The surface this nanobody covers is mostly helix, edged by short loops, with small greasy side chains set among charged ones. It belongs to a DUF4439 domain-containing protein from Nocardioidaceae. Every structure here is a prediction, and each effect on binding is read from how that predicted interface scores, with nothing measured.

The target sequence is: MVDPSPTRRTLSRRTLVTGGLAVGAAATVLPGCSVDTPLRRDDSPRPRPLAPDVAVATTALAELRAARRAVAATTRRFPALRAALDPVGSMHRAHEASLVDAVPRGADPSTPVTPYAVPRRRPAALRALQQREQELHERLATLAARAQSGEFARLLASMGAGVQQRLATWPVS

The starting nanobody is: QVQLVESGGGLVQAEGSLRLSCLVSGDLFSLLSMGWYRQAPGKQREFVARIYIIGYLEYADSVRGRFTISKDNSKKTLYLQMGSLQPEDTAVYYCRLGRYRGYWGQGTQVTVSS

Structure prediction before any mutation:
């Protein structure tokens, strides 16, 4: 019978995982040379490279998780602020959910979390959160400008607008 | 409130093609990933394909190369183009909005005859 597979040089794989390769159909369905990944890998065809937007999404997700945690910690330290901060916390949870949805499973940054240190006095705690929200708004605007997908850029800009709206009505101790 | 309505299922011969549609009512269409799942008789519901809001496409190994997911934002519609259909693709196909917490459609039957 045959040939000791000539070795690797792609032996008789005309029939080779043919099926897989013959999925040249894949190439037929998605024009664009997406990739020469190994057959056993995840080689889904992609209409366009989105590596930058995965990075943008994972960065935004980490920022929103930090913001949600800071609001939650401040509310635990000062329960009297719950009514004022709940809308901010709810916004961050909703934004986090959208970004968790947007990040491919293997890209979710599950890094250890450093606890947020809540200032000891309530007015200082509110000012510290306000400053963090201002910085978050600026970072979301920057991330929106970097996103390659227009739909994703609009999502990030909408999140930034929501943060800005809350800053405009920020609670006064 | 969000509703997902699938359509386009039916009976088709092996090696044939079929296109499923999922119309989404409500404002969440542009905010979450969308996908297709299927459930054959006696089996658990399984993932078929997903399109992420960042544009990334994901397919189950069993359909890669034969199925294509796409969407039309102006029509708020998700599509699944199914080609080279085989009897083992027979199932109820469900549209899903969102990956972890999300919404399901009612399903549409696809039957592939040999």
């Amino acid at each position: 019978m045959v040939d000791p597979s000539p070795t690797r040089r792609t032996l008789s794989r005309r029939t080779l995982v043919t099926g897989g390769l013959a999925v040249g159909a894949a190439a037929t369905v998605l024009p664009g040379c997406s990739v020469d990944t190994p057959l056993r890998r995840d080689d889904s065809p992609r209409p366009r490279p989105l590596a930058p937007d995965v990075a943008v999404a994972t960065t935004a997700l980490a920022e929103l998780r930090a913001a949600r945690r800071a609001v939650a910690a401040t509310t635990r330290r000062f329960p009297a602020l719950r009514a004022a901060l709940d809308p901010v916390g709810s916004m961050h949870r909703a934004h986090e959910a959208s970004l968790v949805d947007a990040v491919p499973r293997g890209a979710d940054p599950s890094t250890p979390v450093t606890p947020y240190a809540v200032p000891r006095r309530r007015p200082a705690a509110l000012r510290a959160l306000q400053q963090r929200e201002q910085e978050l708004h600026e970072r979301l605007a920057t991330l929106a400008a970097r996103a390659q997908s227009g739909e994703f850029a609009r999502l990030l800009a909408s999140m930034g607008a929501g943060v800005q709206q809350r800053l405009a009505t920020w609670p006064v101790s | 409130q969000v509703q997902l309505v699938e359509s386009g299922g039916g009976l088709v011969q092996a090696e044939g093609s079929l296109r499923l549609s999922c119309l989404v009512s409500g404002d969440l269409f542009s905010l979450l990933s969308m996908g297709w799942y299927r459930q054959a008789p006696g089996k658990q519901r399984e993932f078929v394909a997903r399109i992420y809001i960042i544009g990334y496409l994901e397919y189950a190994d069993s359909v890669r190369g034969r199925f294509t997911i796409s969407k039309d934002n102006s029509k708020k519609t998700l599509y699944l183009q199914m080609g080279s259909l085989q009897p083992e693709d027979t199932a109820v196909y469900y549209c899903r909005l969102g990956r972890y917490r999300g919404y399901w459609g009612q399903g549409t039957q696809v039957t592939v005859s040999s």

Residues are numbered straight along each chain, without an antibody numbering scheme. At the start, the binder's CDR1 and CDR3 loops meet at the target's D101, while its CDR2 lies across target residues A102, V103, P104 and F152.

The first mutant combines S30D in CDR1 with Y56S and E58P in CDR2. The binder's S30 grazes the target's E151, Y56 rests on P104, and E58 forms a salt bridge with R105. The trio is inferior by the score, and the model cannot place it with confidence. Losing a ring and a salt bridge while putting an acid near E151 could all contribute, but the effects cannot be separated.

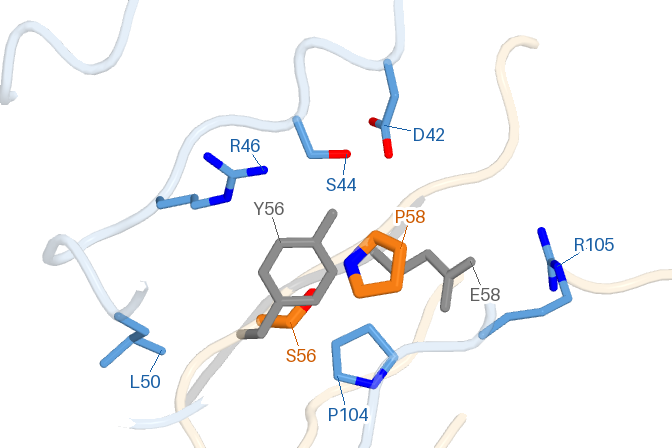
Y56S and E58P near the target's P104 and R105, with old side chains in gray, new ones in orange and target residues in blue. The close-ups each come from a single predicted structure, whose polar contacts are dashed; the discussion ignores those that don't recur across predictions.

Next come I54T and Y56P, both in CDR2. The isoleucine sits against the target's V54, P104 and F152, and the tyrosine against P104. The pair brings a predicted gain and becomes the best design so far. In a different pose, T54 touches the target's D53, V54, A102 and F152 and hydrogen bonds to the backbone of A102, while P56 covers V54 and P104. Threonine can both pack and hydrogen bond, and proline may steady the loop, though neither swap can claim the credit alone.

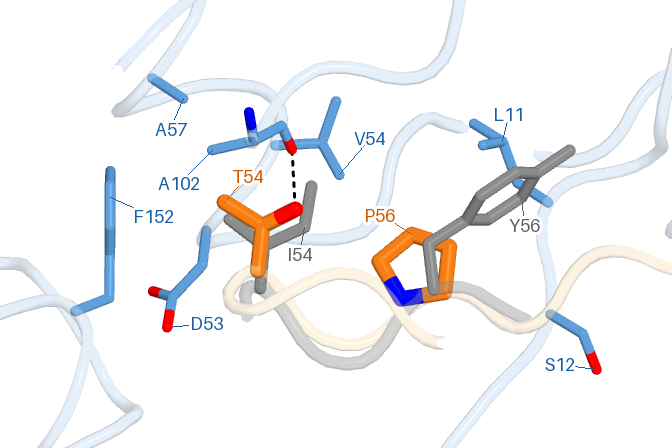
I54T and Y56P beside the target's D53, V54, A102 and F152.

Y59F removes the hydroxyl from a CDR2 tyrosine that has no lasting contact with the target. The score is about level, so the swap is left behind. The pose shifts and the phenylalanine meets the target's R41, a contact that seems to add little.

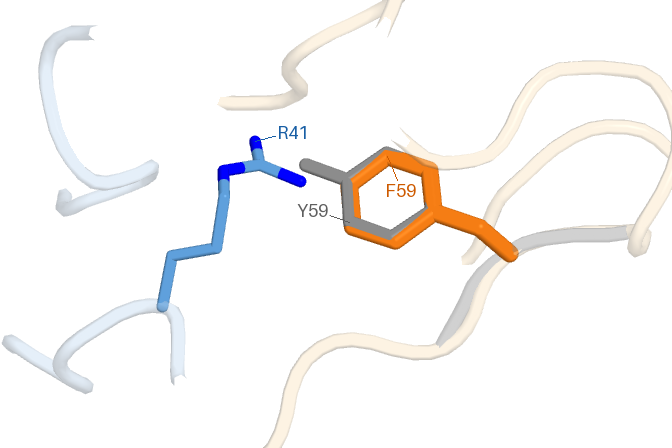
Y59F next to the target's R41.

In CDR1, L31F enlarges a leucine that also lacks a steady partner. The mutant is about as likely to bind, by the model, and L31 stays. With a shift in pose, the ring reaches the target's R154 and L155. Touching more surface evidently does not guarantee a better prediction.

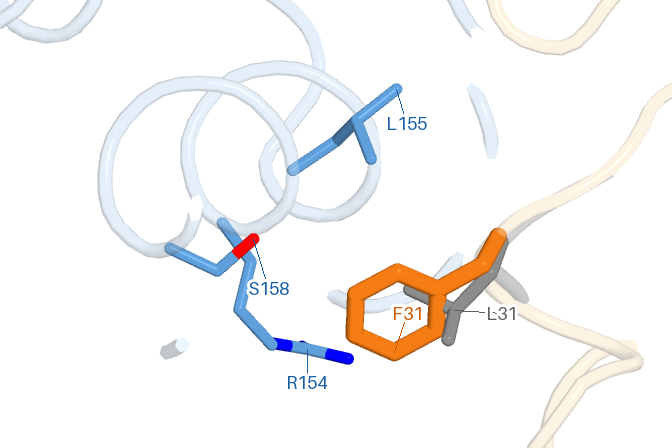
L31F with the target's R154, L155 and S158.

S30E and G55Q are tried together. The CDR1 serine now leans on the target's E151, while the CDR2 glycine has no regular contact. This mutant is expected to be a weaker binder. In the shifted pose, E30 makes a salt bridge with the target's R154 but also presses against the like-charged E151, and Q55 touches S149. Repulsion may outweigh the new bridge, or the loop may need glycine's flexibility.

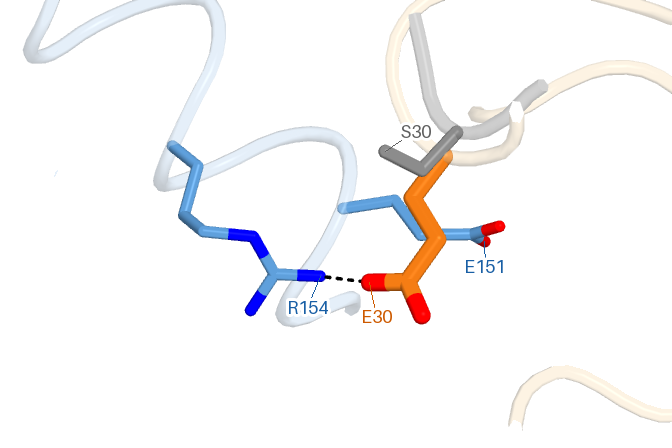
S30E beside the target's E151 and R154.

R50K exchanges one positive side chain for another in CDR2, where the arginine pairs with the target's D3. The result is a predicted loss. The lysine pairs with the target's D101 instead and the pose shifts. Although some packing appears elsewhere, the binder's R99 loses its hydrogen bonds to target residues V100, D101 and V103, which probably explains the cost.

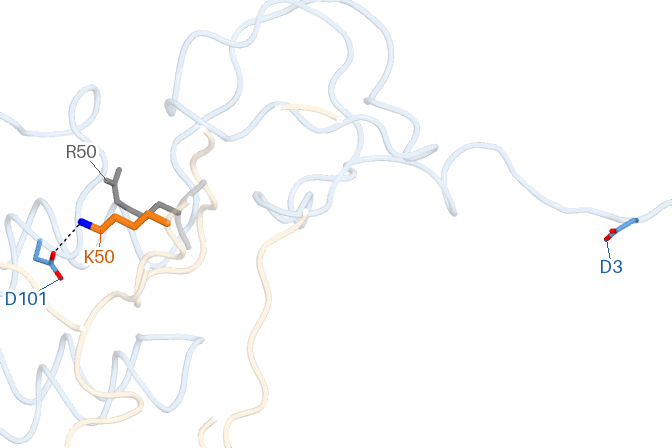
R50K with the target's D3 and D101.

P56A trims the proline that lies over the target's V54 and P104. By the model, this mutant is less likely to bind. The pose changes, and alanine only brushes those two residues. Since the swap comes alone, it shows that proline contributes, perhaps through both its nonpolar ring and its stiff backbone.

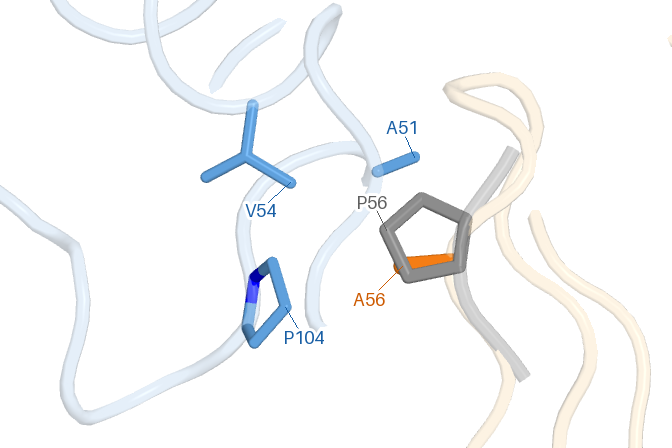
P56A near the target's A51, V54 and P104.

P56Y returns that same proline to tyrosine, and comes with Y100S, which removes a CDR3 ring resting on the target's V100. By the score, the combination is inferior. In a different pose, Y56 touches the target's R48, V54 and P104, while S100 finds no steady partner. The loop may miss proline's rigidity, but the lost CDR3 packing could equally be responsible.

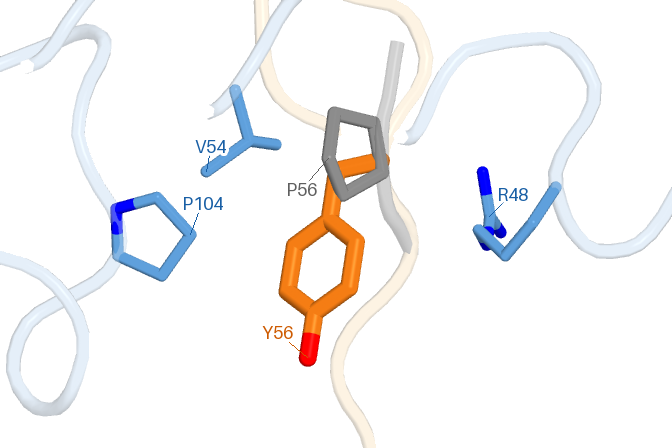
P56Y among the target's R48, V54 and P104.

The next mutant pairs S33W with E58Y. The CDR1 serine hydrogen bonds to the target's D101, while E58 no longer has a stable contact in the best design so far. The model expects a weaker binder. W33 merely packs against D101, Y58 stays unengaged, and the pose shifts. The binder's L32 picks up the target's S98, but R99 loses bonds to V100 and D101. A bulky ring in a tight polar site is the likelier cause, though it is not tested alone.

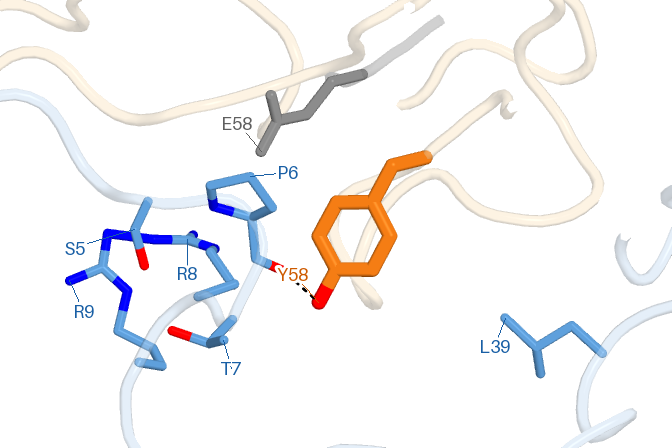
E58Y near the target's stretch from S5 to R9, and L39.

Y52F, L57V and R99K are all conservative swaps. In CDR2, Y52 lies on the target's A102, V103 and P104, and L57 has no steady contact. In CDR3, R99 hydrogen bonds to the target's D3, V100, D101 and V103, but sits close to the like-charged R105. This mutant is superior by the score, and all three swaps carry forward.

F52 keeps the same packing and V57 remains free. K99 holds the bonds to V100, D101 and V103, without the D3 bond or the close approach to R105. As the pose shifts, the binder's I53 gains a backbone hydrogen bond to the target's S149, and S33 gives up its bond to the backbone of D101. Eased repulsion is a plausible reason, but this mutant cannot single out a swap.

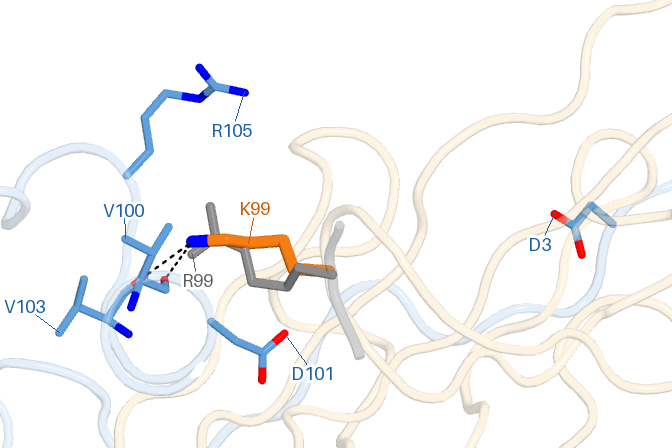
R99K with the target's D3, V100, D101, V103 and R105.

L32R and I53D put charges in place of two nonpolar side chains. The binder's L32 rests on the target's D101, while I53 packs against A102 and F152 and bonds through its backbone to S149. The predicted loss is large, and no reliable pose emerges. An aspartate would be poorly suited to that greasy patch beside the target's E151, and an arginine might crowd the bonds around D101. Either or both may be at fault.

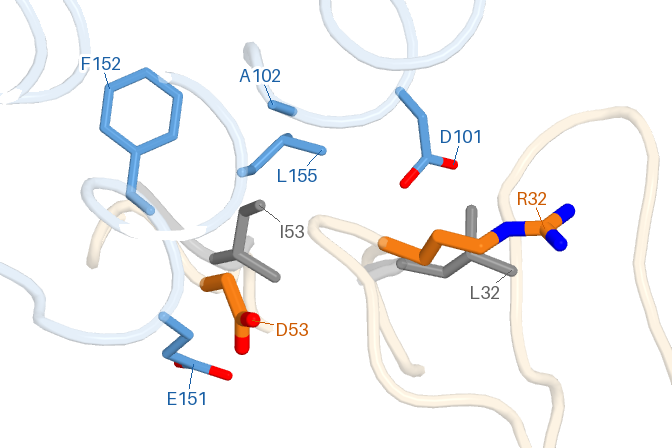
I53D and L32R near the target's D101, A102, E151, F152 and L155.

L28I reshapes a CDR1 side chain that stays clear of the target. The prediction is essentially unchanged, and leucine is kept. I28 has no steady contact either, and although a shift brings the binder's I53 against the target's L155, that seems to matter little.

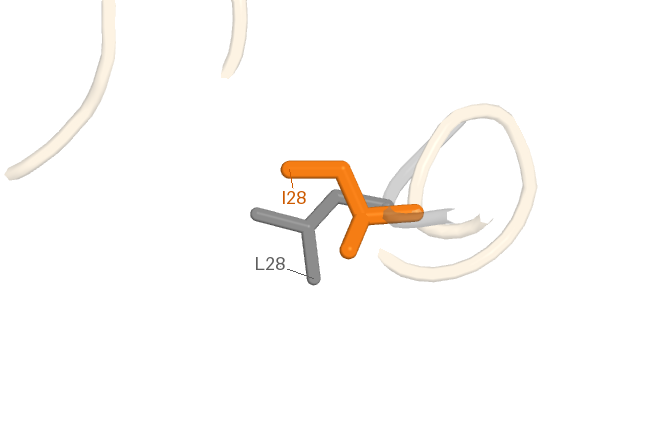
L28I, with no target residue close enough to draw.

Y100D replaces the CDR3 tyrosine on the target's V100 with a short acid. This mutant is expected to be a stronger binder and takes over as the best design so far. The pose shifts, D100 forms a salt bridge with the target's R105, and the binder's K99 now packs against that arginine too. A negative charge between positive neighbors appears to be worth more than the tyrosine's packing.

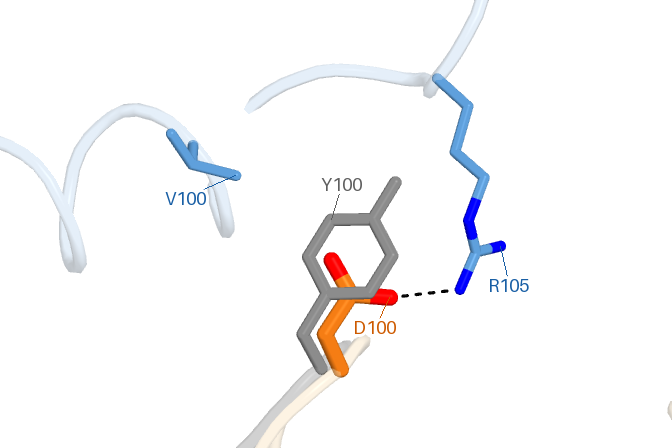
Y100D beside the target's V100 and R105.

F52Y restores the hydroxyl on the ring covering the target's A102, V103 and P104. The model sees no real difference, so F52 remains. Tyrosine makes the same contacts despite a shift in pose, suggesting that the ring does the work.

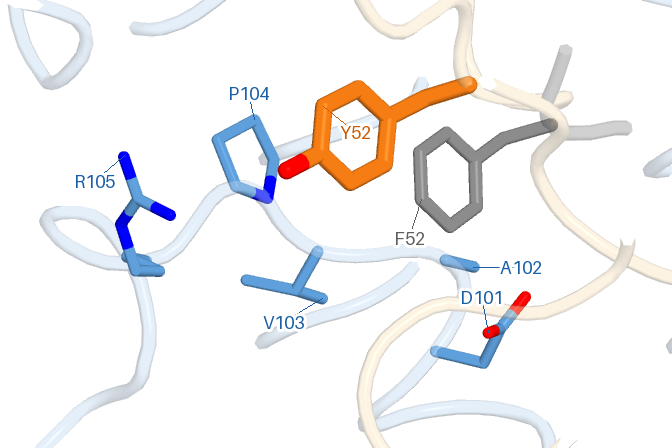
F52Y against the target's stretch from D101 to R105.

V57L reverses another earlier swap, at a CDR2 position with no steady contact. The score holds about even, and V57 stays. The pose shifts, but leucine finds no partner either. With both reversals neutral, R99K looks the likeliest source of the earlier three-swap predicted gain, although it is never tried alone.

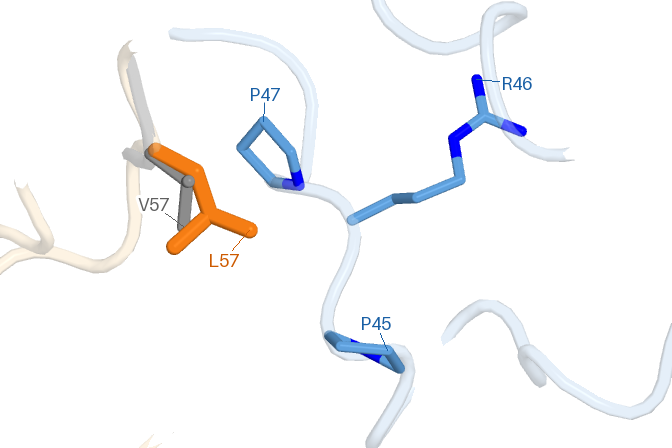
V57L near the target's P45, R46 and P47.

The best design overall carries Y52F, I54T, Y56P, L57V, R99K and Y100D. It is far superior to the start by the score, and its interface is predicted with confidence.

Its sequence is: QVQLVESGGGLVQAEGSLRLSCLVSGDLFSLLSMGWYRQAPGKQREFVARIFITGPVEYADSVRGRFTISKDNSKKTLYLQMGSLQPEDTAVYYCRLGKDRGYWGQGTQVTVSS

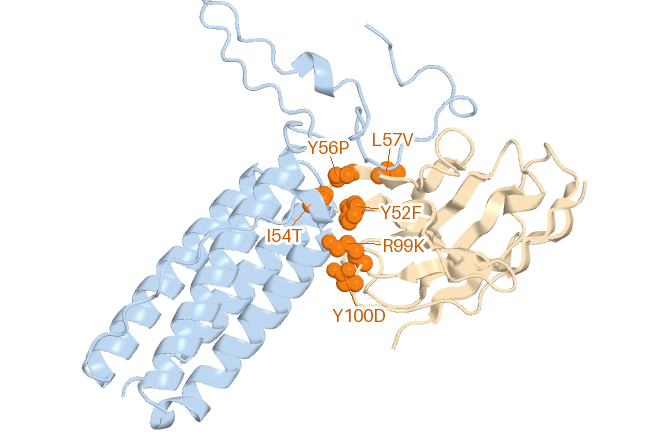
The final complex, with the target in pale blue, the binder in pale orange and the changed side chains as orange spheres.

For this target, the predictions favor a binder that grips the stretch from V100 to R105 and covers the nonpolar patch around V54 and F152. In CDR2, that means an aromatic ring at 52, a nonpolar residue at 53, a small side chain able to hydrogen bond at 54, and proline at 56. Around the target's D101, they favor keeping the binder's L32 and small, polar S33, with lysine at 99 bonding to the target backbone and an acid at 100 facing R105. The binder's K71 keeps a salt bridge to the target's E151, and arginine does better than lysine at 50.

Modest swaps at binder positions 28, 31, 57 and 59 make little predicted difference. The changes to avoid, with the caveat that each was tried alongside others, are an acid at 30 beside the target's E151, bulk at 33, and charges at 32 and 53. Above all, the predictions favor preserving the hydrogen bonds around the target's D101, whose loss new packing elsewhere does not appear to repay.